Scientist: The target is a MarR family protein from Streptosporangiales: MSELDHGIADLNGDQAAVFQAVSYLESGPAGPGDLEQIARRAGLDRERASRALDELMGPLGLVTAVEDPNSARGHAVYRVQSLG

The starting nanobody, numbered sequentially along its chain, is: QVQLVESGGGLVQPGGSLRLSCAASGFTFNYYAMNWVRQPPGKGLEWVSDISPHGHVTTYADSVEGRFTIIRDNDKKMVYLQMTSLKTEDTAVYYCARGPKPGGGSGSVEGLDYEGQGTQVTVSS

Predicted structure:
């Protein structure tokens, strides 16, 4: 029997890097990051990071997009989906 | 004020092609998956396709897979449906719909947010 179903344990390399970047930025003093900040932190180009984000938000259900009320960026920021 | 404006429909022969467009405004576009649904004459809404917020995950109803392609352009806040190999069964009003939550659609019409008037596609000999 596998260990507890850890969504992170089933991630491919890009998904894992992006998930860790989302979590890292969310915990930081500036708060949740946008796609560019996540890509830079994950060490991925925009294309690979955005693909991983889409997968993490949709099929995997591990990340969510949120509206940053202080954002002048005009786009979404991302945080880890709360566990129930 | 969410606005979704569909266009690009028309009359086309079987085997033909059309590209539908949807212009979105009034919300943070890249937060949402986007969907196409359709309503054939005398029938209820039928889900057609969805696309993830950044365009990398797409799904299709079995009846259109291999013939239709959903695309989005987040810079222009546009969604497109490229239809090829059209059949008379594709005749419907097509609607663009915003997904209920980030990350994708459910493969169903439930909970989708519809704001537009749709665009008519008629496939007829």
């Amino acid at each position: 029997m596998s260990e507890l179903d850890h969504g992170i344990a089933d991630l491919n390399g890009d998904q894992a890097a992006v998930f860790q970047a989302v979590s890292y930025l969310e915990s930081g003093p500036a708060g949740p990051g946008d796609l560019e900040q996540i890509a830079r932190r994950a060490g991925l180009d925009r294309e690979r990071a955005s693909r991983a984000l889409d997968e993490l938000m949709g099929p995997l259900g591990l990340v969510t997009a949120v509206e940053d009320p202080n954002s002048a960026r005009g786009h979404a920021v991302y945080r880890v989906q709360s566990l129930g | 004020q969410v606005q979704l404006v569909e266009s690009g429909g028309g009359l086309v022969q079987p085997g033909g092609s059309l590209r539908l467009s949807c212009a979105a405004s009034g919300f943070t576009f890249n937060y949402y998956a986007m969907n196409w649904v359709r309503q054939p004459p005398g029938k209820g809404l039928e889900w057609v396709s969805d696309i993830s917020p950044h365009g990398h995950v797409t799904t299709y109803a079995d009846s259109v897979e291999g013939r239709f392609t959903i695309i989005r352009d987040n810079d222009k806040k546009m969604v497109y449906l490229q239809m090829t190999s059209l059949k008379t069964e594709d005749t419907a009003v097509y609607y663009c719909a915003r997904g209920p939550k980030p990350g994708g659609g459910s493969g169903s019409v439930e909970g989708l947010d519809y704001e537009g008037q749709g665009t008519q596609v008629t496939v007829s000999s």

Colleague: All the structures and binding effects we discuss are computed, not measured.

Scientist: What happens when the binder changes tyrosine 31 to glycine and histidine 56 to phenylalanine?

Colleague: Tyr31 rests against target Ala65, Val66 and Ala76, while His56 contacts target Ser50, Arg51 and Asp54, its side chain hydrogen-bonding to Ser50. The pair is expected to help and becomes the working design. Phe56 loses that bond but keeps those neighbors and reaches target Glu47, while Gly31 makes little contact. Broader ring packing or relieved crowding could be responsible.

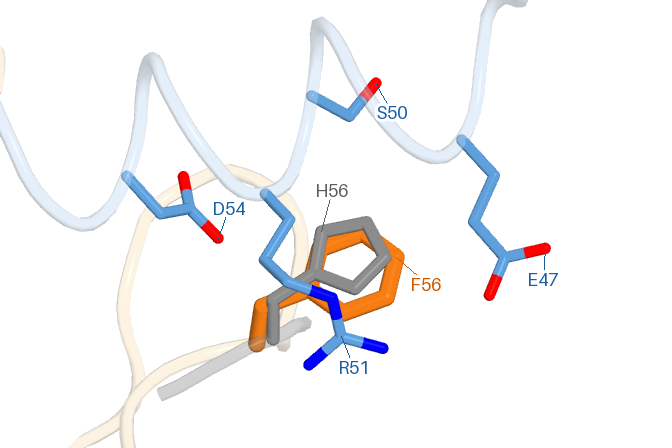
Histidine 56 to phenylalanine, old side chain gray and new orange, with target Glu47, Ser50, Arg51 and Asp54 in blue. Dashes in these pictures mark polar contacts in a single prediction; the text counts only contacts that most of the models share.

Scientist: What about asparagine 30 to phenylalanine with phenylalanine 56 to proline?

Colleague: Asn30 hydrogen-bonds to target Gly74's backbone, and Phe56's backbone to target Asp54. The predicted loss is large, with no reliable placement of the binder. Proline lacks a backbone NH, which may contribute.

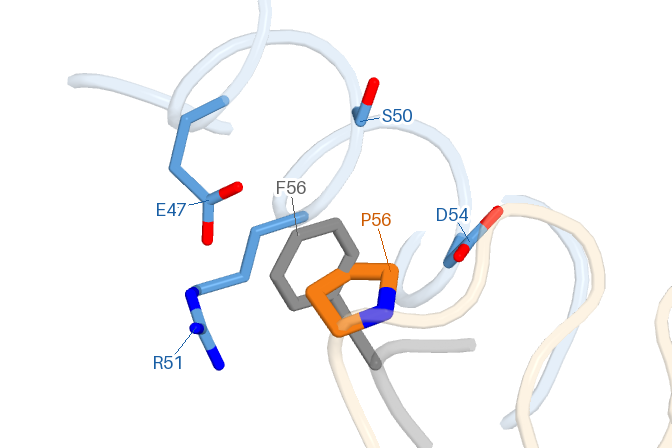
Phenylalanine 56 to proline, beside target Glu47, Ser50, Arg51 and Asp54.

Scientist: And valine 57 to alanine with lysine 101 to isoleucine?

Colleague: Val57 lies against target Asp54, Glu55 and Pro59; Lys101 has no lasting contact. This is expected to hurt badly. Ala57 only grazes Asp54 and Ile101 finds no partner, suggesting lost packing.

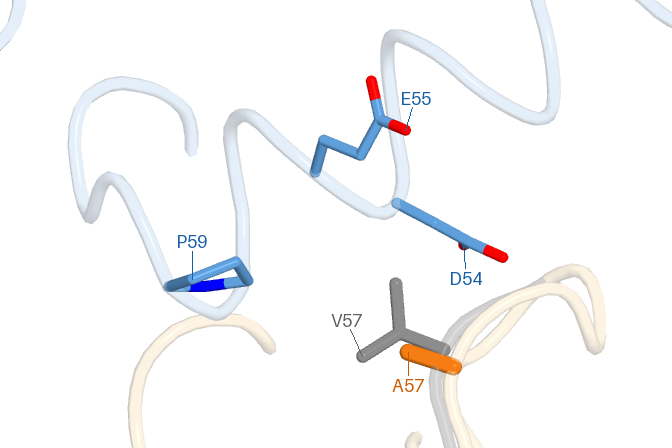
Valine 57 to alanine, beside target Asp54, Glu55 and Pro59.

Scientist: Glycine 31 to tyrosine with glycine 55 to alanine?

Colleague: Gly31 brushes target Ala65 and Ala76, and Gly55's backbone bonds to target Asp54. It is a predicted loss. Ala55 keeps that bond and Tyr31 bonds to the backbone of target His75 and Ala76, but binder Thr28 loses its packing there, perhaps displaced by the ring.

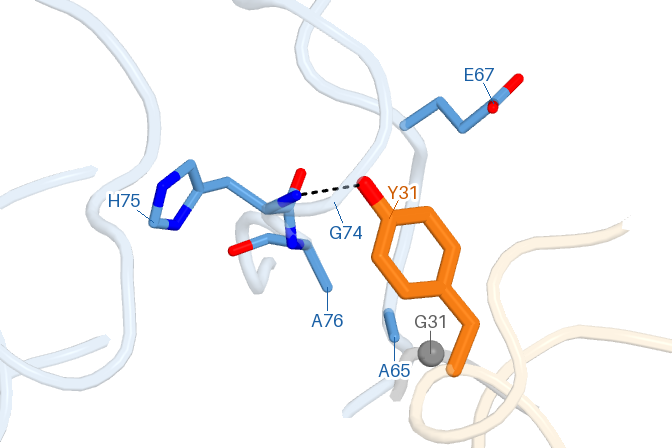
Glycine 31 to tyrosine, near target Glu67, His75 and Ala76.

Scientist: How about serine 52 to histidine with proline 102 to asparagine?

Colleague: Ser52 hydrogen-bonds to target Asp54, and Pro102 leans on target Ala65. A large predicted loss follows, without a dependable complex. Histidine may be too bulky for serine's place.

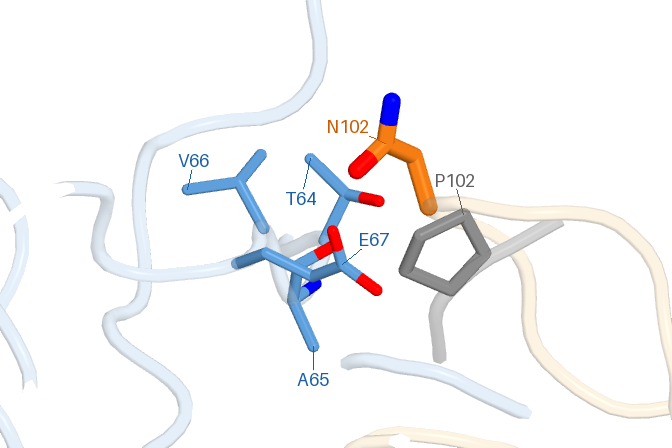
Proline 102 to asparagine, near target Thr64, Ala65, Val66 and Glu67.

Scientist: Proline 53 to leucine with glycine 103 to lysine?

Colleague: Pro53 sits against target Met57, while Gly103 skims it and target Ala65. The mutant is expected to hurt. Both replacements still reach Met57, so the contacts don't explain why.

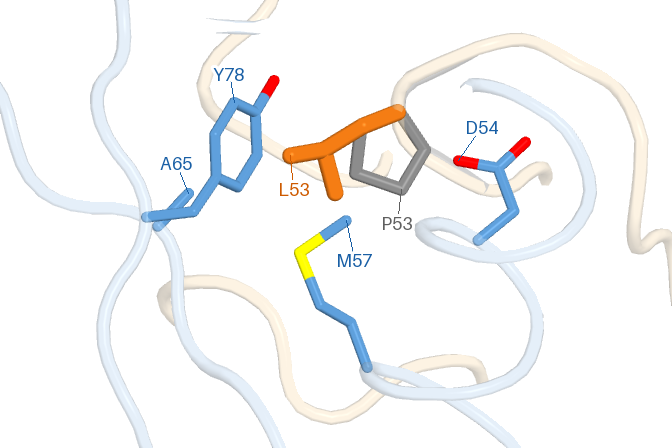
Proline 53 to leucine, with target Asp54, Met57, Ala65 and Tyr78.

Scientist: What if serine 52 to histidine comes with proline 53 to tyrosine?

Colleague: The originals meet target Asp54 and Met57, respectively. Replacing them is expected to hurt severely, and no clear binding arrangement emerges. Two larger rings might crowd the target helix.

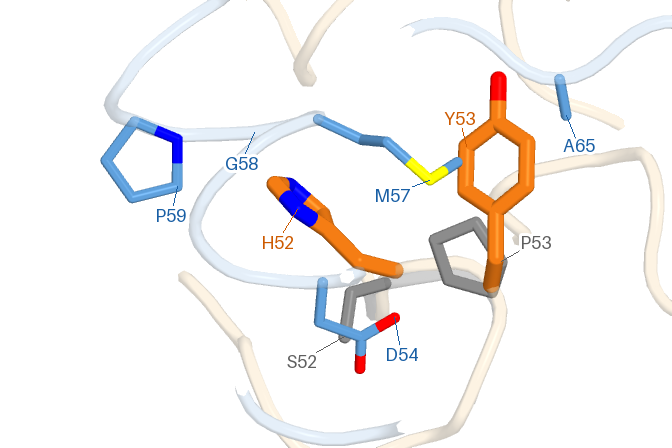
Serine 52 to histidine and proline 53 to tyrosine, near target Asp54 and Met57.

Scientist: Threonine 28 to tyrosine with serine 52 to asparagine?

Colleague: Thr28 nestles against target Glu67, Gly74, His75 and Ala76; Ser52 bonds to target Asp54. This brings a large predicted loss and leaves the binder's position uncertain. Either larger side chain could fit poorly.

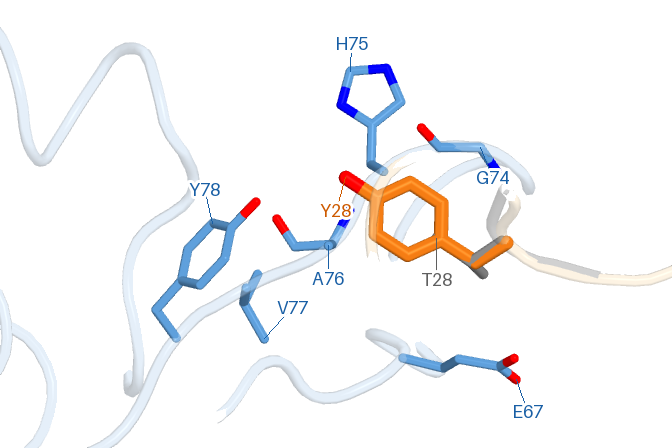
Threonine 28 to tyrosine, overlaid on the earlier design's pose, near target Glu67, Gly74, His75 and Ala76.

Scientist: And glycine 31 to tyrosine with lysine 101 to glutamine?

Colleague: Gly31 lightly contacts target Ala65 and Ala76, and Lys101 has no steady partner. The result is a predicted loss. Gln101 stays unengaged, while Tyr31 bonds to the backbone of target Gly74, His75 and Ala76. Binder Thr28 again loses contacts, suggesting competition for that loop.

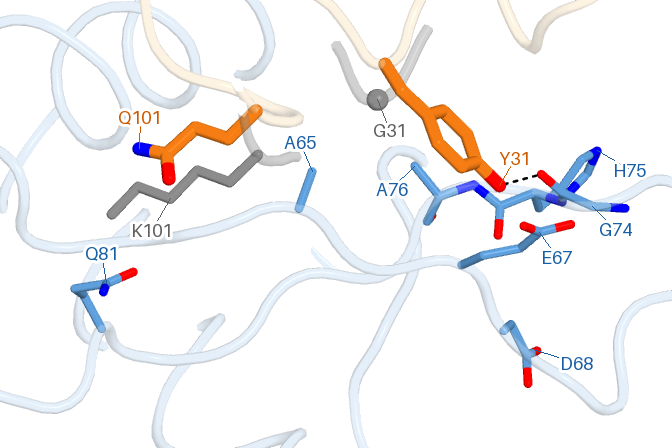
Glycine 31 to tyrosine and lysine 101 to glutamine, with target Glu67, Gly74, His75 and Ala76.

Scientist: What about asparagine 30 to aspartate with tyrosine 32 to leucine?

Colleague: Asn30 bonds to target Gly74's backbone, and Tyr32 grazes target Glu67. This is a predicted gain, and both mutations join the working design. Asp30 hydrogen-bonds to target His75, to Ala76's backbone and, through its own backbone, to target Tyr78. Leu32 has no stable contact. The new bonds are a plausible cause, though neither mutation is tested alone.

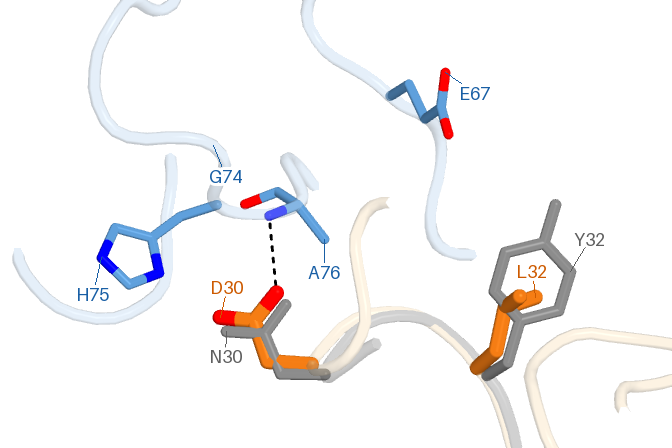
Asparagine 30 to aspartate and tyrosine 32 to leucine, with target Glu67, Gly74, His75 and Ala76.

Scientist: Threonine 28 to arginine with proline 53 to asparagine?

Colleague: Thr28 touches target Glu67, His75 and Ala76; Pro53 touches target Met57. The pair is expected to hurt greatly. Arg28 adds bonds to the backbone of target Ser71 and Arg73, and Asn53 still meets Met57. The contacts offer little explanation, but proline's rigidity may matter.

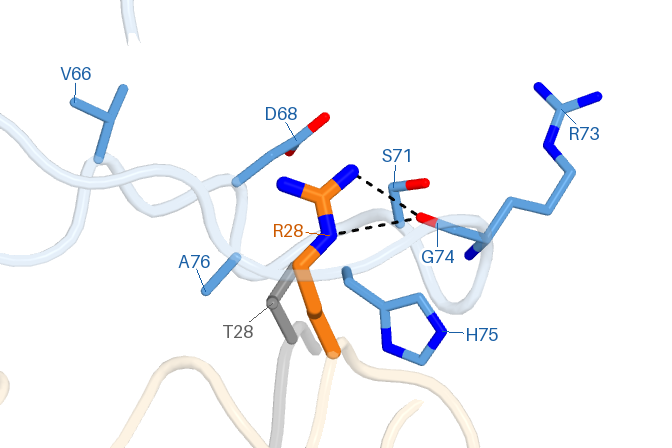
Threonine 28 to arginine, near target Ser71, Arg73, His75 and Ala76.

Scientist: Glycine 31 to aspartate with histidine 54 to tyrosine?

Colleague: Gly31 skims target Ala65 and Ala76. His54 contacts target Ser50 and Asp54 and bonds to target Tyr78. The predicted loss is large. Tyr54 adds packing with target Leu35 and Leu53, but binder Thr28 and Asp30 lose contacts. Asp31 sits near target Glu67, possibly repelling it.

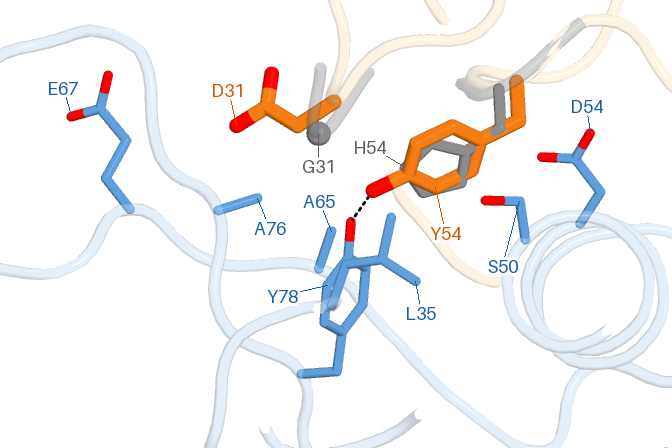
Histidine 54 to tyrosine and glycine 31 to aspartate, with target Leu35, Asp54, Glu67 and Tyr78.

Scientist: How about proline 53 to arginine with proline 102 to tryptophan?

Colleague: Pro53 rests on target Met57, and Pro102 brushes target Thr64 and Ala65. This is expected to hurt badly, with no trustworthy placement. Bulky replacements for two prolines may reshape both loops.

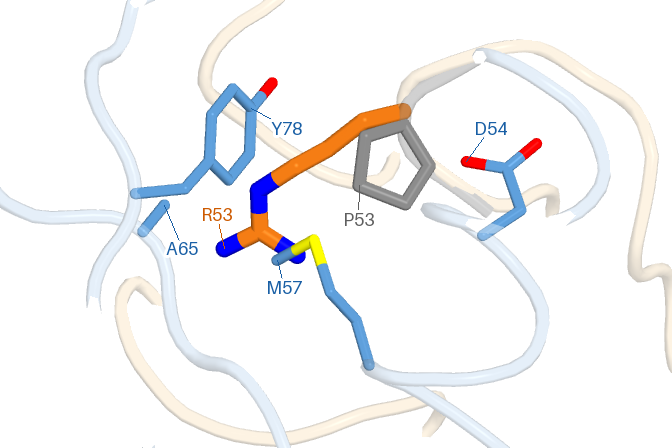
Proline 53 to arginine, near target Asp54, Met57, Ala65 and Tyr78.

Scientist: Threonine 28 to aspartate with histidine 54 to tyrosine?

Colleague: Thr28 meets target Glu67, His75 and Ala76; His54 meets target Ser50, Asp54 and Tyr78. The mutant gives a predicted loss. Tyr54 again packs more widely. Asp28 bonds to Ala76's backbone, while binder Asp30 loses its bonds to Ala76 and His75, so the aspartates may compete. However, Asp30 loses His75 in both Tyr54 mutants, so the ring may also shift the binder.

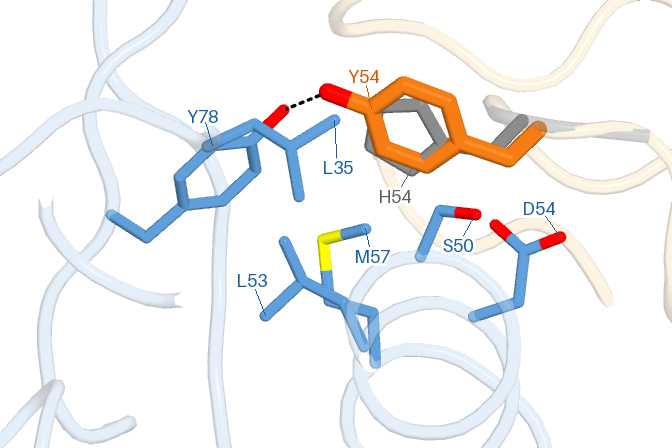
Histidine 54 to tyrosine, among target Leu35, Ser50, Leu53, Asp54 and Tyr78.

Scientist: Proline 102 to valine with glycine 103 to leucine?

Colleague: Pro102 just reaches target Thr64 and Ala65, and Gly103 grazes target Met57 and Gly58. These mutations are expected to hurt. Val102 makes only faint contacts and Leu103 none that persist, so loop shape may matter more than packing.

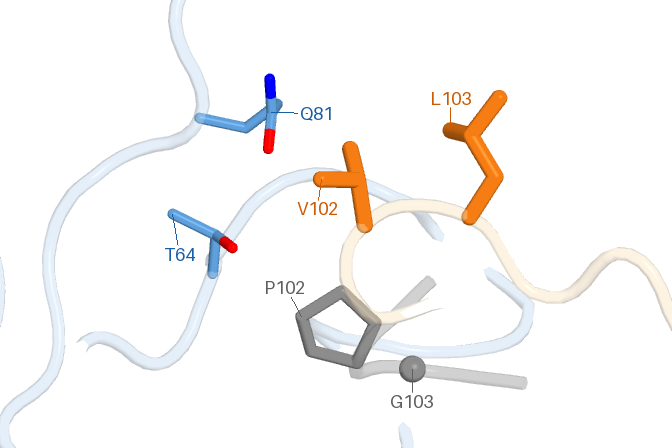
Proline 102 to valine and glycine 103 to leucine, with the old binder overlaid on the new pose, near target Thr64 and Gln81.

Scientist: And phenylalanine 27 to isoleucine with glycine 55 to glutamate?

Colleague: Phe27 skims target Glu67, and Gly55's backbone bonds to target Asp54. There is a large predicted loss and no well-defined complex. Placing an acid beside Asp54 could be unfavorable.

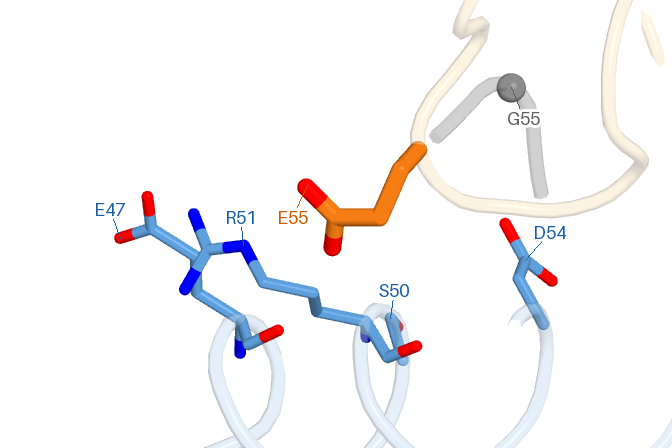
Glycine 55 to glutamate, near target Glu47, Ser50, Arg51 and Asp54.

Scientist: Glycine 31 to aspartate with proline 102 to lysine?

Colleague: Both originals brush target Ala65, among other faint contacts. The pair is expected to hurt considerably. Asp31 still makes little contact and Lys102 grazes target Gln81, while binder Thr28 and Asp30 lose contacts with the target loop. That loosening may contribute.

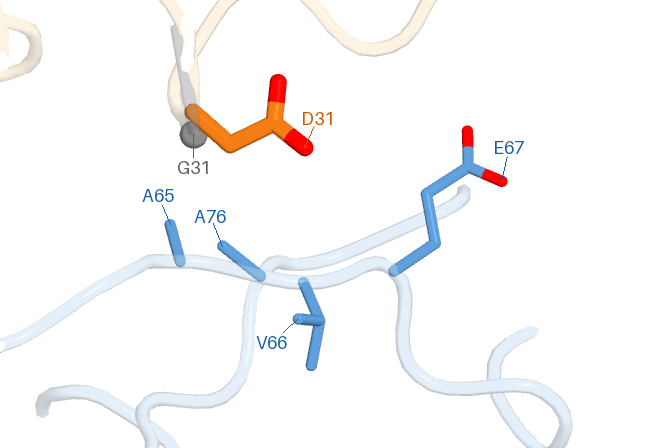
Glycine 31 to aspartate, beside target Ala65, Val66, Glu67 and Ala76.

Scientist: What about glycine 55 to glutamate with phenylalanine 56 to methionine?

Colleague: Both backbones bond to target Asp54, and Phe56 also covers target Glu47, Ser50 and Arg51. It is a large predicted loss. The backbone bonds survive and binder Pro102 and Gly103 gain contacts, but Met56 misses Glu47 and binder Val57 leaves Asp54. Charge repulsion or losing the ring could be the cause.

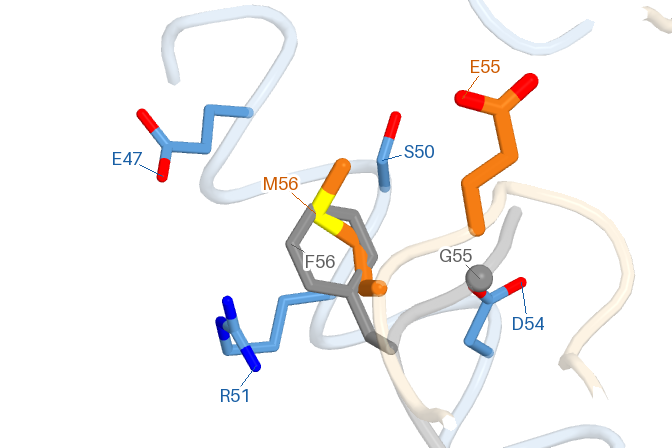
Phenylalanine 56 to methionine and glycine 55 to glutamate, with target Glu47, Ser50, Arg51 and Asp54.

Scientist: Which design comes out best overall?

Colleague: The working design with Asp30, Gly31, Leu32 and Phe56 is a large predicted gain over the start, with moderate confidence in its modelled interface: QVQLVESGGGLVQPGGSLRLSCAASGFTFDGLAMNWVRQPPGKGLEWVSDISPHGFVTTYADSVEGRFTIIRDNDKKMVYLQMTSLKTEDTAVYYCARGPKPGGGSGSVEGLDYEGQGTQVTVSS

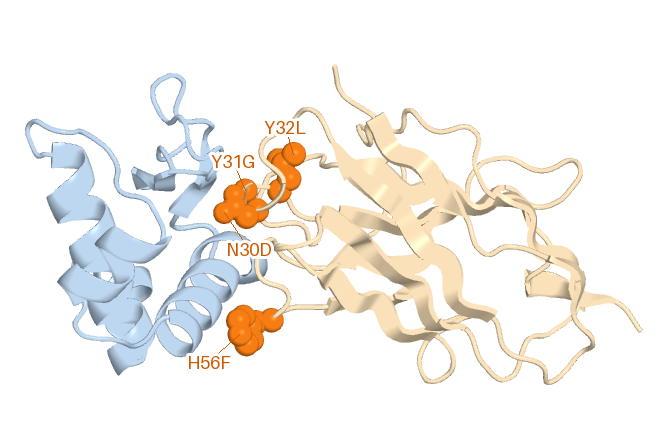
The final complex, target pale blue and binder pale orange, with side chains that differ from the start as orange spheres.

Scientist: So what does this target want from a binder?

Colleague: The predictions favor holding two patches, although paired mutations leave each position's share uncertain. On the target helix, Asp54 takes hydrogen bonds from the binder's small Ser52 and the backbone of binder positions 54 to 56. Around it, the favored binder residues are rigid Pro53 against target Met57, His54 bonding to target Tyr78, tiny Gly55, aromatic Phe56 along the helix and branched, nonpolar Val57 against target Pro59.

At the target loop around His75 and Ala76, they favor a binder with compact Thr28, hydrogen-bond-accepting Asp30 and a Gly31 that leaves room for both. They argue against bulk at binder positions 52 to 54, acids at 31 or 55, and replacing Pro102 or Gly103. Extra contacts are not expected to help when they cost the binder its existing hold on either patch.